Side-chain swaps in a minibinder against a universal stress protein

The target is a universal stress protein from Enterobacterales.

Target sequence: MSYRRVLVAVAQAPDSIKLVEKAIAIVRPYQGEITLLTLCNEADLCSSFAGSMLGSLRELIHEEANLFLEQLRSQADYPISRTIICNGELADGVIYACNESPVDLVICGNHCEGFLKRILNSATHIIDKTHTDVLIVPL

Starting binder sequence: DRIRMHLIEIDDDIYLSIIREIDDRETEYLFPLSKKGFDKDKARYFESDGGLYLILEYNGEEYVFRFRLD

Structure prediction before any mutation:
Amino acid sequence: MSYRRVLVAVAQAPDSIKLVEKAIAIVRPYQGEITLLTLCNEADLCSSFAGSMLGSLRELIHEEANLFLEQLRSQADYPISRTIICNGELADGVIYACNESPVDLVICGNHCEGFLKRILNSATHIIDKTHTDVLIVPL
Amino acid sequence: DRIRMHLIEIDDDIYLSIIREIDDRETEYLFPLSKKGFDKDKARYFESDGGLYLILEYNGEEYVFRFRLD
């Protein structure tokens, strides 16, 4: 019945705060938890491995994605203690997050055509692997 | 300030997970490995004073990657 642990899959877009606001409205009555997840299109480890045997962690951690999530966190009037930046498939990141810490609800938006298609293609797979409710929010 | 690294399996793919904890907040970075040809059975990692180390095997050769914490 209650959604106490919510995962919000957000695109790096200005209106993603609307998804976070919906998650807050859902969890606030129960003092629940919110996890944010976003995708990153940066070069993966294979690109780093091909060019160098040594690298800095900063080269792997994309600062733009971090700044985006920090902006969302600062705009939210509710604490967000966990964020995930996935450089792989959206479904893989969501499935991992749901299995690592039980999640009651996954919230996804349709910010842009590419992100929506990834969400629609992934939703059946996510439900199949996690048995977690999925809410798609029109933006 | 705190960095942890470990290998995880998601579905049929192996990912490197890097967890960075700052104050009471946690960010996890997921990087796919197995689709890139690395031998998942030989992949390993460890922490040492100077950084995080990832050891991978590709085409029968072992590669050691060191990630500085900066």

All structures and binding outcomes here are predictions from computed models of the complex, not measurements.

The first variant combines I8->M, L30->F and Y63->N in the binder, and it ranks worse than the starting sequence. Binder L30 sits on strand 3, which pairs backbone to backbone with a target strand, and its side chain rests against target I84, C86 and Y96. Phenylalanine keeps the pairing but leaves I84 for target D92 and G93, and the binder shifts. M8 still touches target Y96, while position 63 trades target M53 for F49. The ring may be too bulky at position 30, though no swap is isolated.

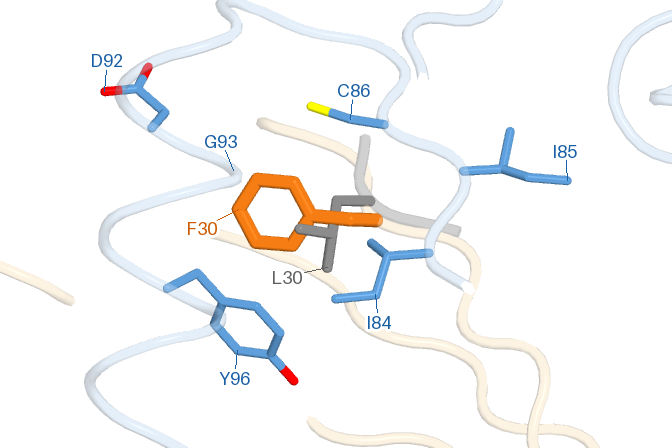
L30->F near target I84, C86, D92 and Y96, with the old side chain gray, the new one orange and target residues blue. Each close-up shows one of several predicted models, with close polar atoms joined by dashes; the text goes by what most predictions agree on, which may be fewer bonds.

F31->D alone, also on strand 3, is predicted to impair binding. Phenylalanine lies against target L45, L60 and N87. Aspartate forms a salt bridge with target R58 and a hydrogen bond to N87, but abandons both leucines. The new polar contacts apparently do not repay the lost hydrophobic burial.

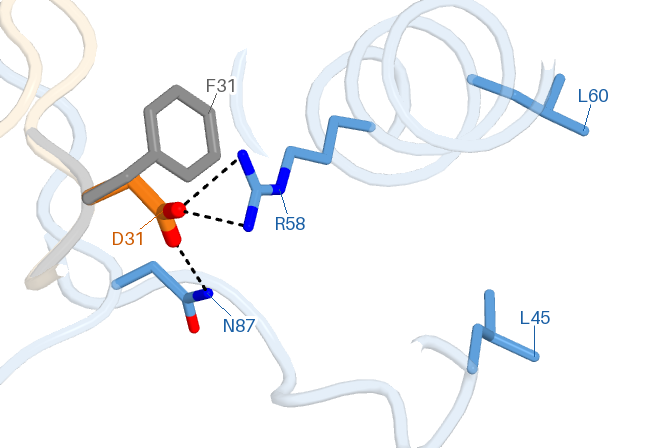
F31->D among target L45, R58, L60 and N87.

With E28->D, L54->M and R66->H, the binder ranks about the same. The shorter acid at position 28 preserves the salt bridge to target R82 and the hydrogen bond to target Y96. H66, like arginine, touches target L54 and pairs with the backbone of target G55. Binder position 54 has little contact either way, so the main interactions survive.

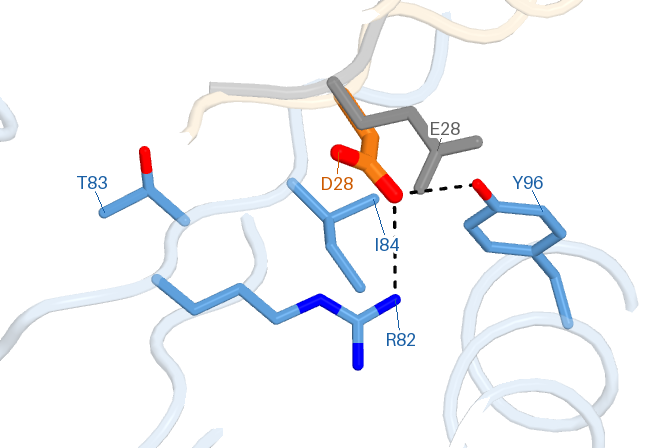
E28->D beside target R82, T83, I84 and Y96.

D13->K, on strand 2, leaves predicted binding essentially unchanged. Aspartate puts a negative charge close to target D92, and lysine turns that repulsion into a salt bridge. The contacts do not explain why this brings no gain. The starting design remains the parent sequence.

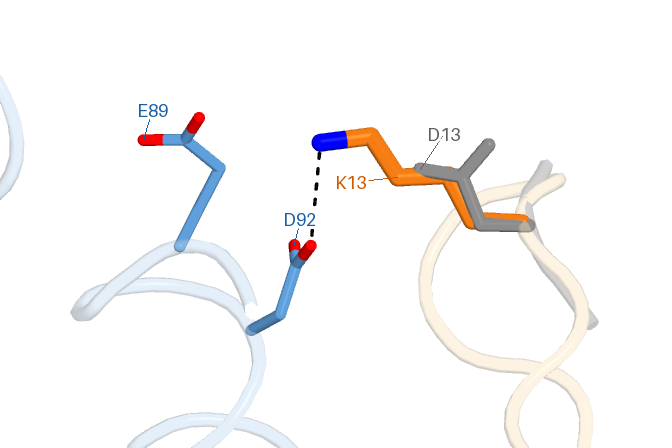
D13->K with target E89 and D92.

Together, S17->E, E28->T and Y63->R are predicted to improve binding, and this variant becomes the parent sequence. On strand 2, serine only grazes target Y96, whereas glutamate lies against it and forms a hydrogen bond, despite the like charge of target E100 nearby. T28 gives up the salt bridge to target R82 and its own hydrogen bond to Y96, but keeps the strand pairing and touches target I84 and Y96. R63 loses contact with target M53. Better coverage of Y96 and threonine's preference for strands are plausible causes, but the credit cannot be divided.

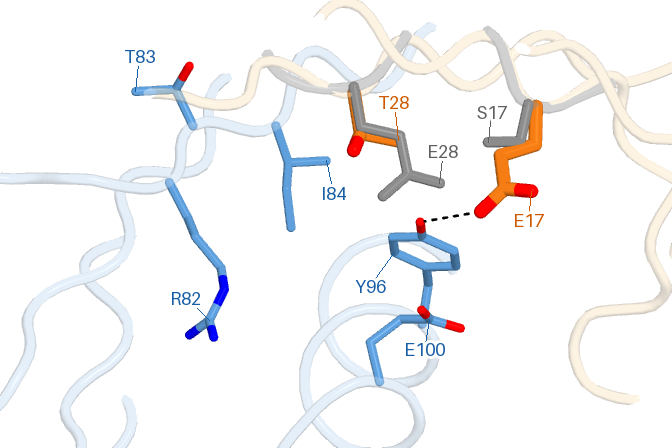
E28->T and S17->E near target R82, I84, Y96 and E100.

The combination of I10->K, L30->F, F31->H and R66->L ranks far worse. The model cannot place this binder reliably, so only the old contacts are available. Binder I10 touches target D92, I95 and Y96, L30 also touches Y96, F31 covers target L60, and R66 lies along target L54. Putting charged or polar groups at two hydrophobic contacts while enlarging a third probably disrupts the fit.

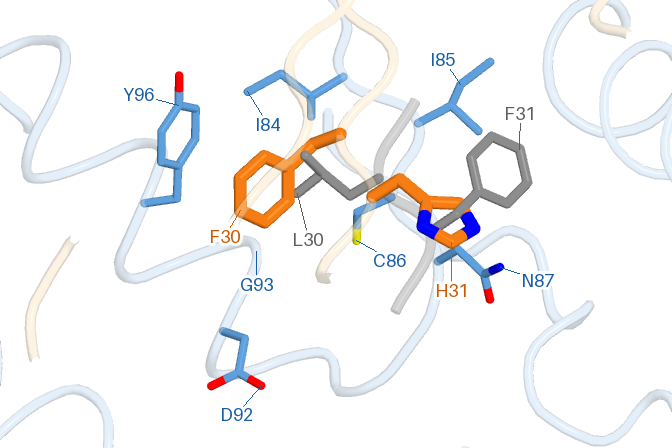
L30->F and F31->H with target I84, C86, N87 and Y96.

On its own, L30->H is strongly disfavored by the calculation, and no dependable binding arrangement emerges. Leucine occupies a largely nonpolar spot among target I84, C86 and Y96. A flat, polar imidazole likely fits poorly there and is costly to bury, which could also unsettle this residue's backbone bonds to target I85 and N87.

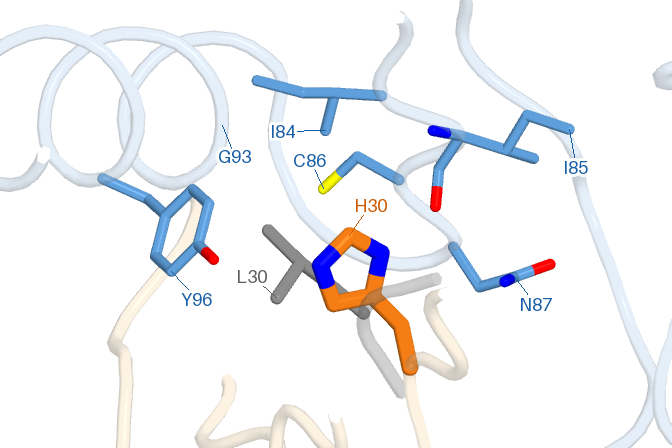
L30->H laid onto the parent's pose, near target I84, I85, C86, N87 and Y96.

A variant with I18->T, Y29->F, F31->E and P32->Y is much less likely to bind, by the model, and its placement is uncertain. In the parent sequence, I18 touches target L57, Y29 hydrogen bonds to target N66, F31 covers target L60, and P32 sits against target N87 and G88. The swaps remove the hydroxyl at 29, make two hydrophobic positions polar and replace the compact proline. Any of these could contribute.

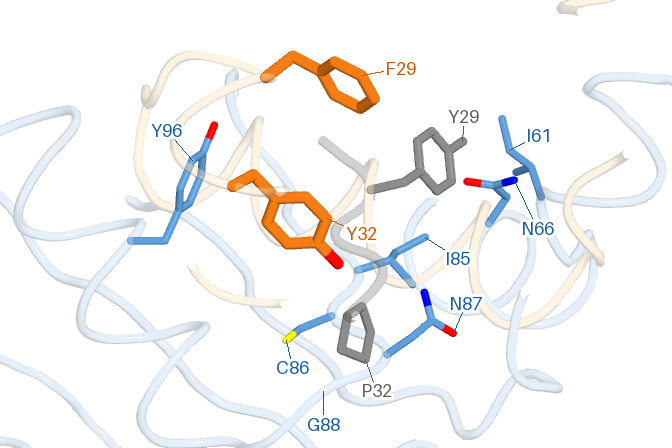
Y29->F and P32->Y laid onto the parent's pose, near target I61, N66, N87 and G88.

Introducing I10->F, E26->Q and F31->Y makes little difference to the ranking. F10, on strand 1, still covers target I95 and Y96, and Q26 keeps the backbone bonds to target S81 and T83. Y31 retains target L60 and adds a hydrogen bond to target H62. The binder shifts, however, and its D11 loses target H125 and K129, so gains and losses may cancel.

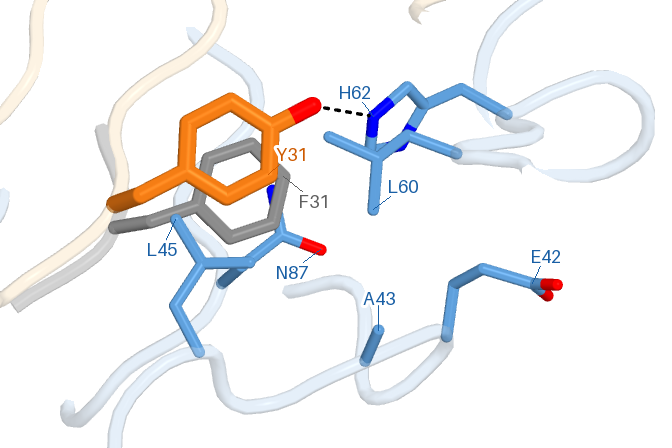
F31->Y among target L45, L60, H62 and N87.

Taken alone, F31->Y is neither favored nor disfavored. The ring stays against target L60 and N87, and tyrosine adds contact with target H62 and a hydrogen bond to the L60 backbone. Either aromatic residue seems adequate, perhaps because the new bond only repays the cost of taking the hydroxyl out of water.

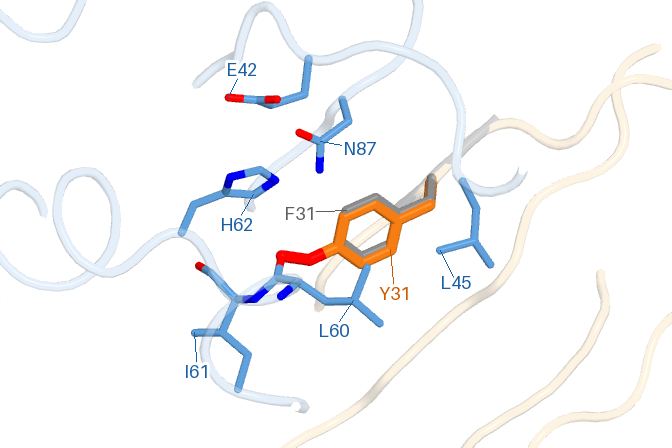
F31->Y beside target L60, I61, H62 and N87.

D13->K, now made in the parent sequence carrying E17, T28 and R63, ranks better and is kept. Lysine again removes the repulsion with target D92, but this time bridges to both E89 and D92. Binder D1 also gains a salt bridge to target R58. Fuller engagement of the acidic patch may explain why a previously neutral swap helps in this background.

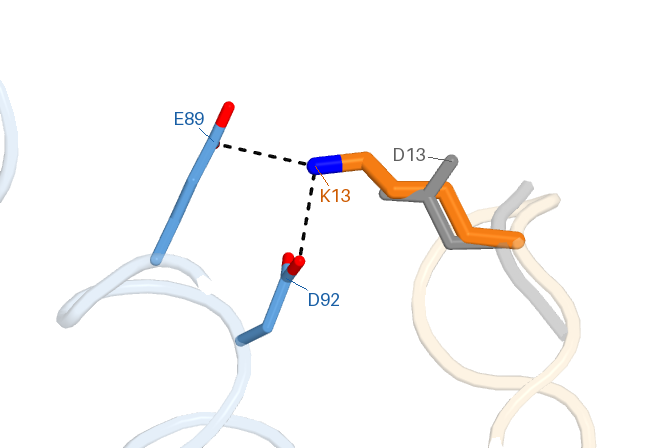
D13->K near target E89 and D92.

Applying F31->D to this new parent sequence is predicted to impair binding severely. Phenylalanine's contacts with target A43, L60 and N87 give way to a salt bridge with target R58 and a hydrogen bond to target H62. The binder moves, its D1 loses R58, and its I3 leaves target L57. Again, pairing with R58 seems a poor exchange for nonpolar contact.

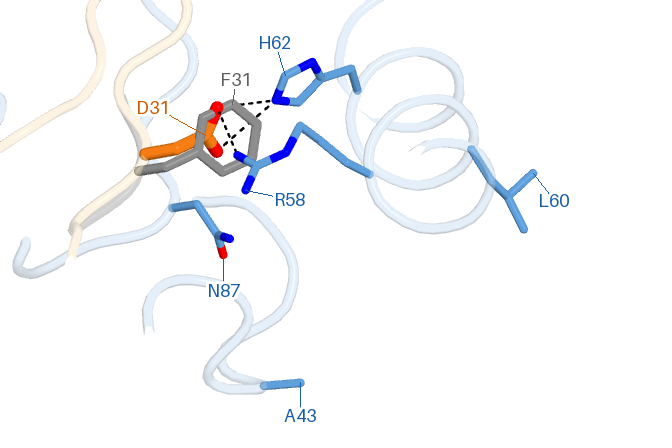
F31->D with target A43, R58, L60, H62 and N87.

The single swap P32->Y, on strand 3, ranks far worse. Proline nestles against target N87 and G88, just beyond the target strand. Tyrosine gains a backbone hydrogen bond to N87 but loses that close fit, and binder L30 loses a hydrogen bond to N87. Proline's compact shape and restricted backbone probably matter more than the added bond.

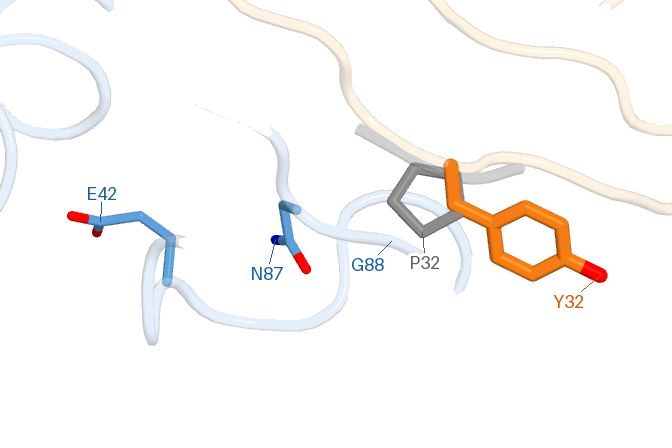
P32->Y near target E42, N87 and G88.

The set D1->S, D11->N, F31->D and G51->S is favored by the calculation and becomes the parent sequence. In a binder loop, D11 bridges to target K129 but lies close to the like charge of target D92. Neutral asparagine gives up the bridge and hydrogen bonds to D92, while keeping a bond to target H125. S1 loses the salt bridge to target R58, and position 51 has no lasting contact before or after.

Binder D31 now touches target L45 and hydrogen bonds to target H62 and N87, without pairing with R58. Since F31->D is disfavored both times it appears alone, its companions may either permit this arrangement or outweigh its cost. D11->N is a chemically plausible source of the gain, but is not tested separately.

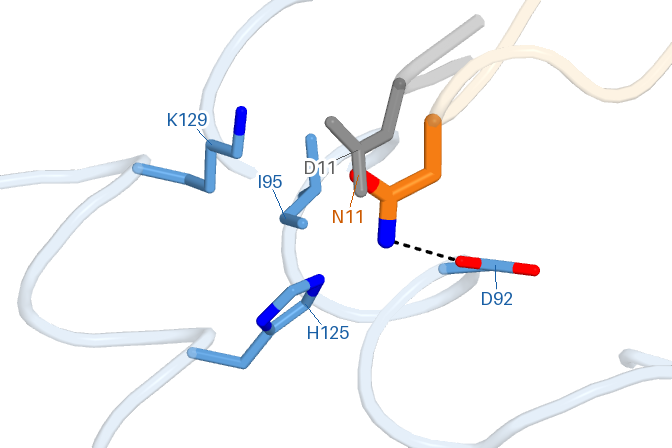
D11->N among target D92, I95, H125 and K129.

I18->T, on strand 2, makes binding much less likely, by the model. Isoleucine here covers target L60, which binder position 31 no longer touches. Threonine instead hydrogen bonds to target R58, while binder D31 also turns to R58 and loses its bond to target N87. This suggests that I18 supplies important hydrophobic contact once F31 is gone.

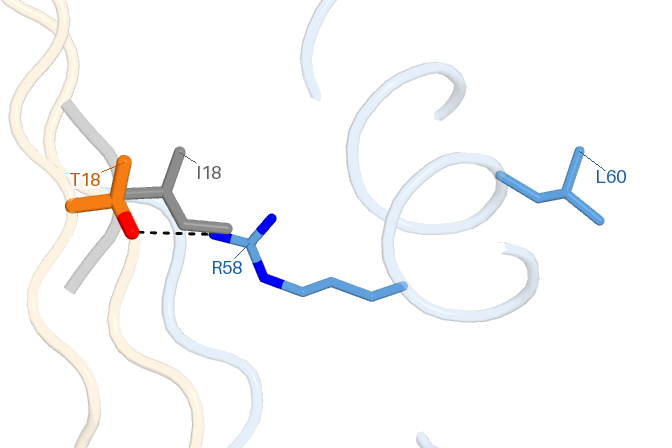
I18->T beside target R58 and L60.

Combining I3->E, K13->G, R25->M and F65->V gives a far worse ranking. E3 loses the nonpolar contact with target L57, and G13 loses the salt bridge to target D92 while probably loosening its strand. M25 removes a like-charge pairing with target R73, and V65 still reaches target F49. The binder shifts, and any benefit at position 25 is presumably overwhelmed by the losses.

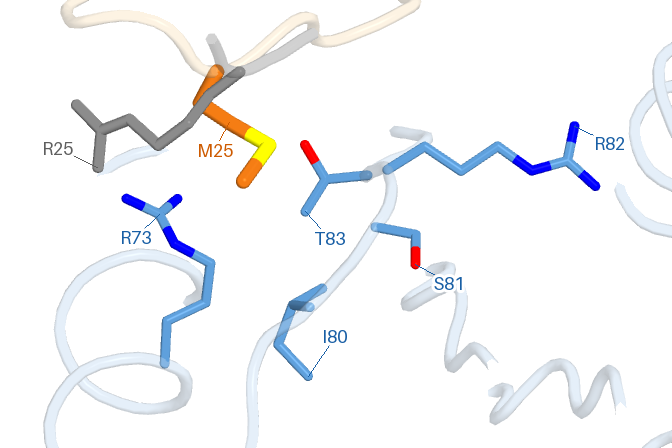
R25->M near target R73, S81, R82 and T83.

D12->G has no appreciable effect on predicted binding, so the parent sequence stays. Neither residue at this binder loop position makes a persistent target contact, which probably explains the tolerance even though both neighbors engage target D92.

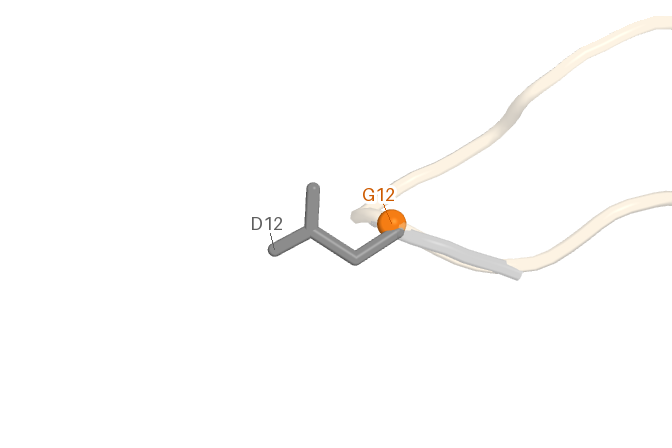
D12->G, with no target residue close enough to draw.

A variant carrying P32->Y, K40->E and L56->I is strongly disfavored. Binder positions 40 and 56 have no stable contact with the target in either form. Y32 again exchanges proline's fit against target N87 and G88 for a backbone bond, and the binder shifts, taking its I18 off target L60. P32->Y is the likeliest cause, given its large penalty alone.

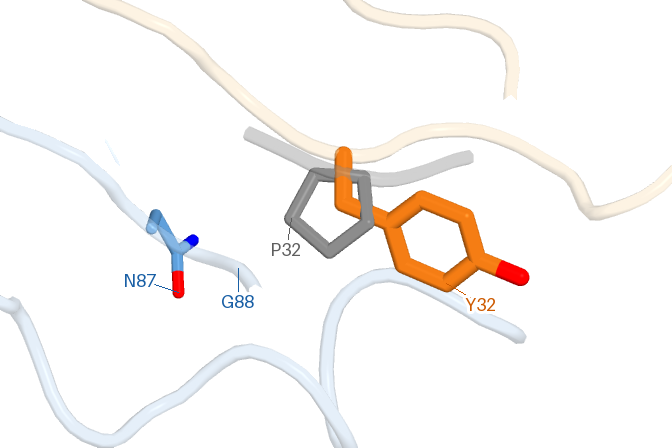
P32->Y with target N87 and G88.

The best design overall carries D1->S, D11->N, D13->K, S17->E, E28->T, F31->D, G51->S and Y63->R, and ranks far better than the start in predicted binding.

Final binder sequence: SRIRMHLIEINDKIYLEIIREIDDRETTYLDPLSKKGFDKDKARYFESDGSLYLILEYNGEERVFRFRLD

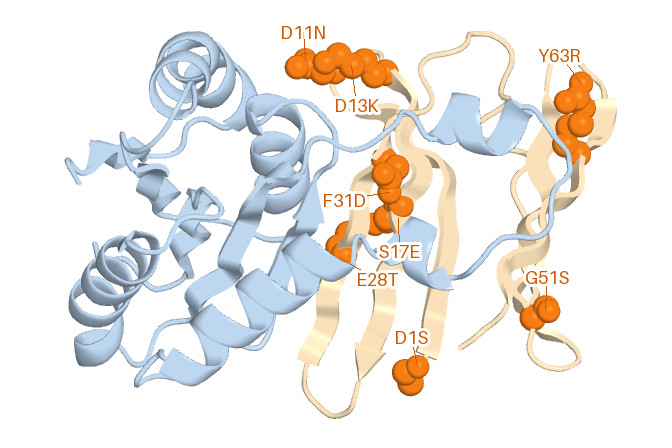
The whole final complex, with the target pale blue, the binder pale orange and side chains that differ from the start as orange spheres.

The predictions favor a binder whose strand 3 pairs with the target from S81 to N87, through the backbone of binder positions 26, 28 and 30. Along it, they prefer leucine at 30 against target I84, C86 and Y96, and proline at 32 against target N87 and G88. Binder I8, I10, E17 and T28 complete the cover around Y96. Near acidic target D92, the preferred design has a neutral hydrogen-bonding residue at 11 and lysine at 13, although the first is tested only in combination and the second depends on background.

The modeled interface also keeps target F49, L57 and L60 covered with hydrophobic side chains, from binder I3, I18, F65 and F67. Position 31 accepts phenylalanine or tyrosine, while aspartate is favored only alongside other swaps, with I18 covering L60. The calculations argue against histidine at 30, tyrosine at 32, threonine at 18, and trading hydrophobic contact at target L60 for a polar bond to target R58.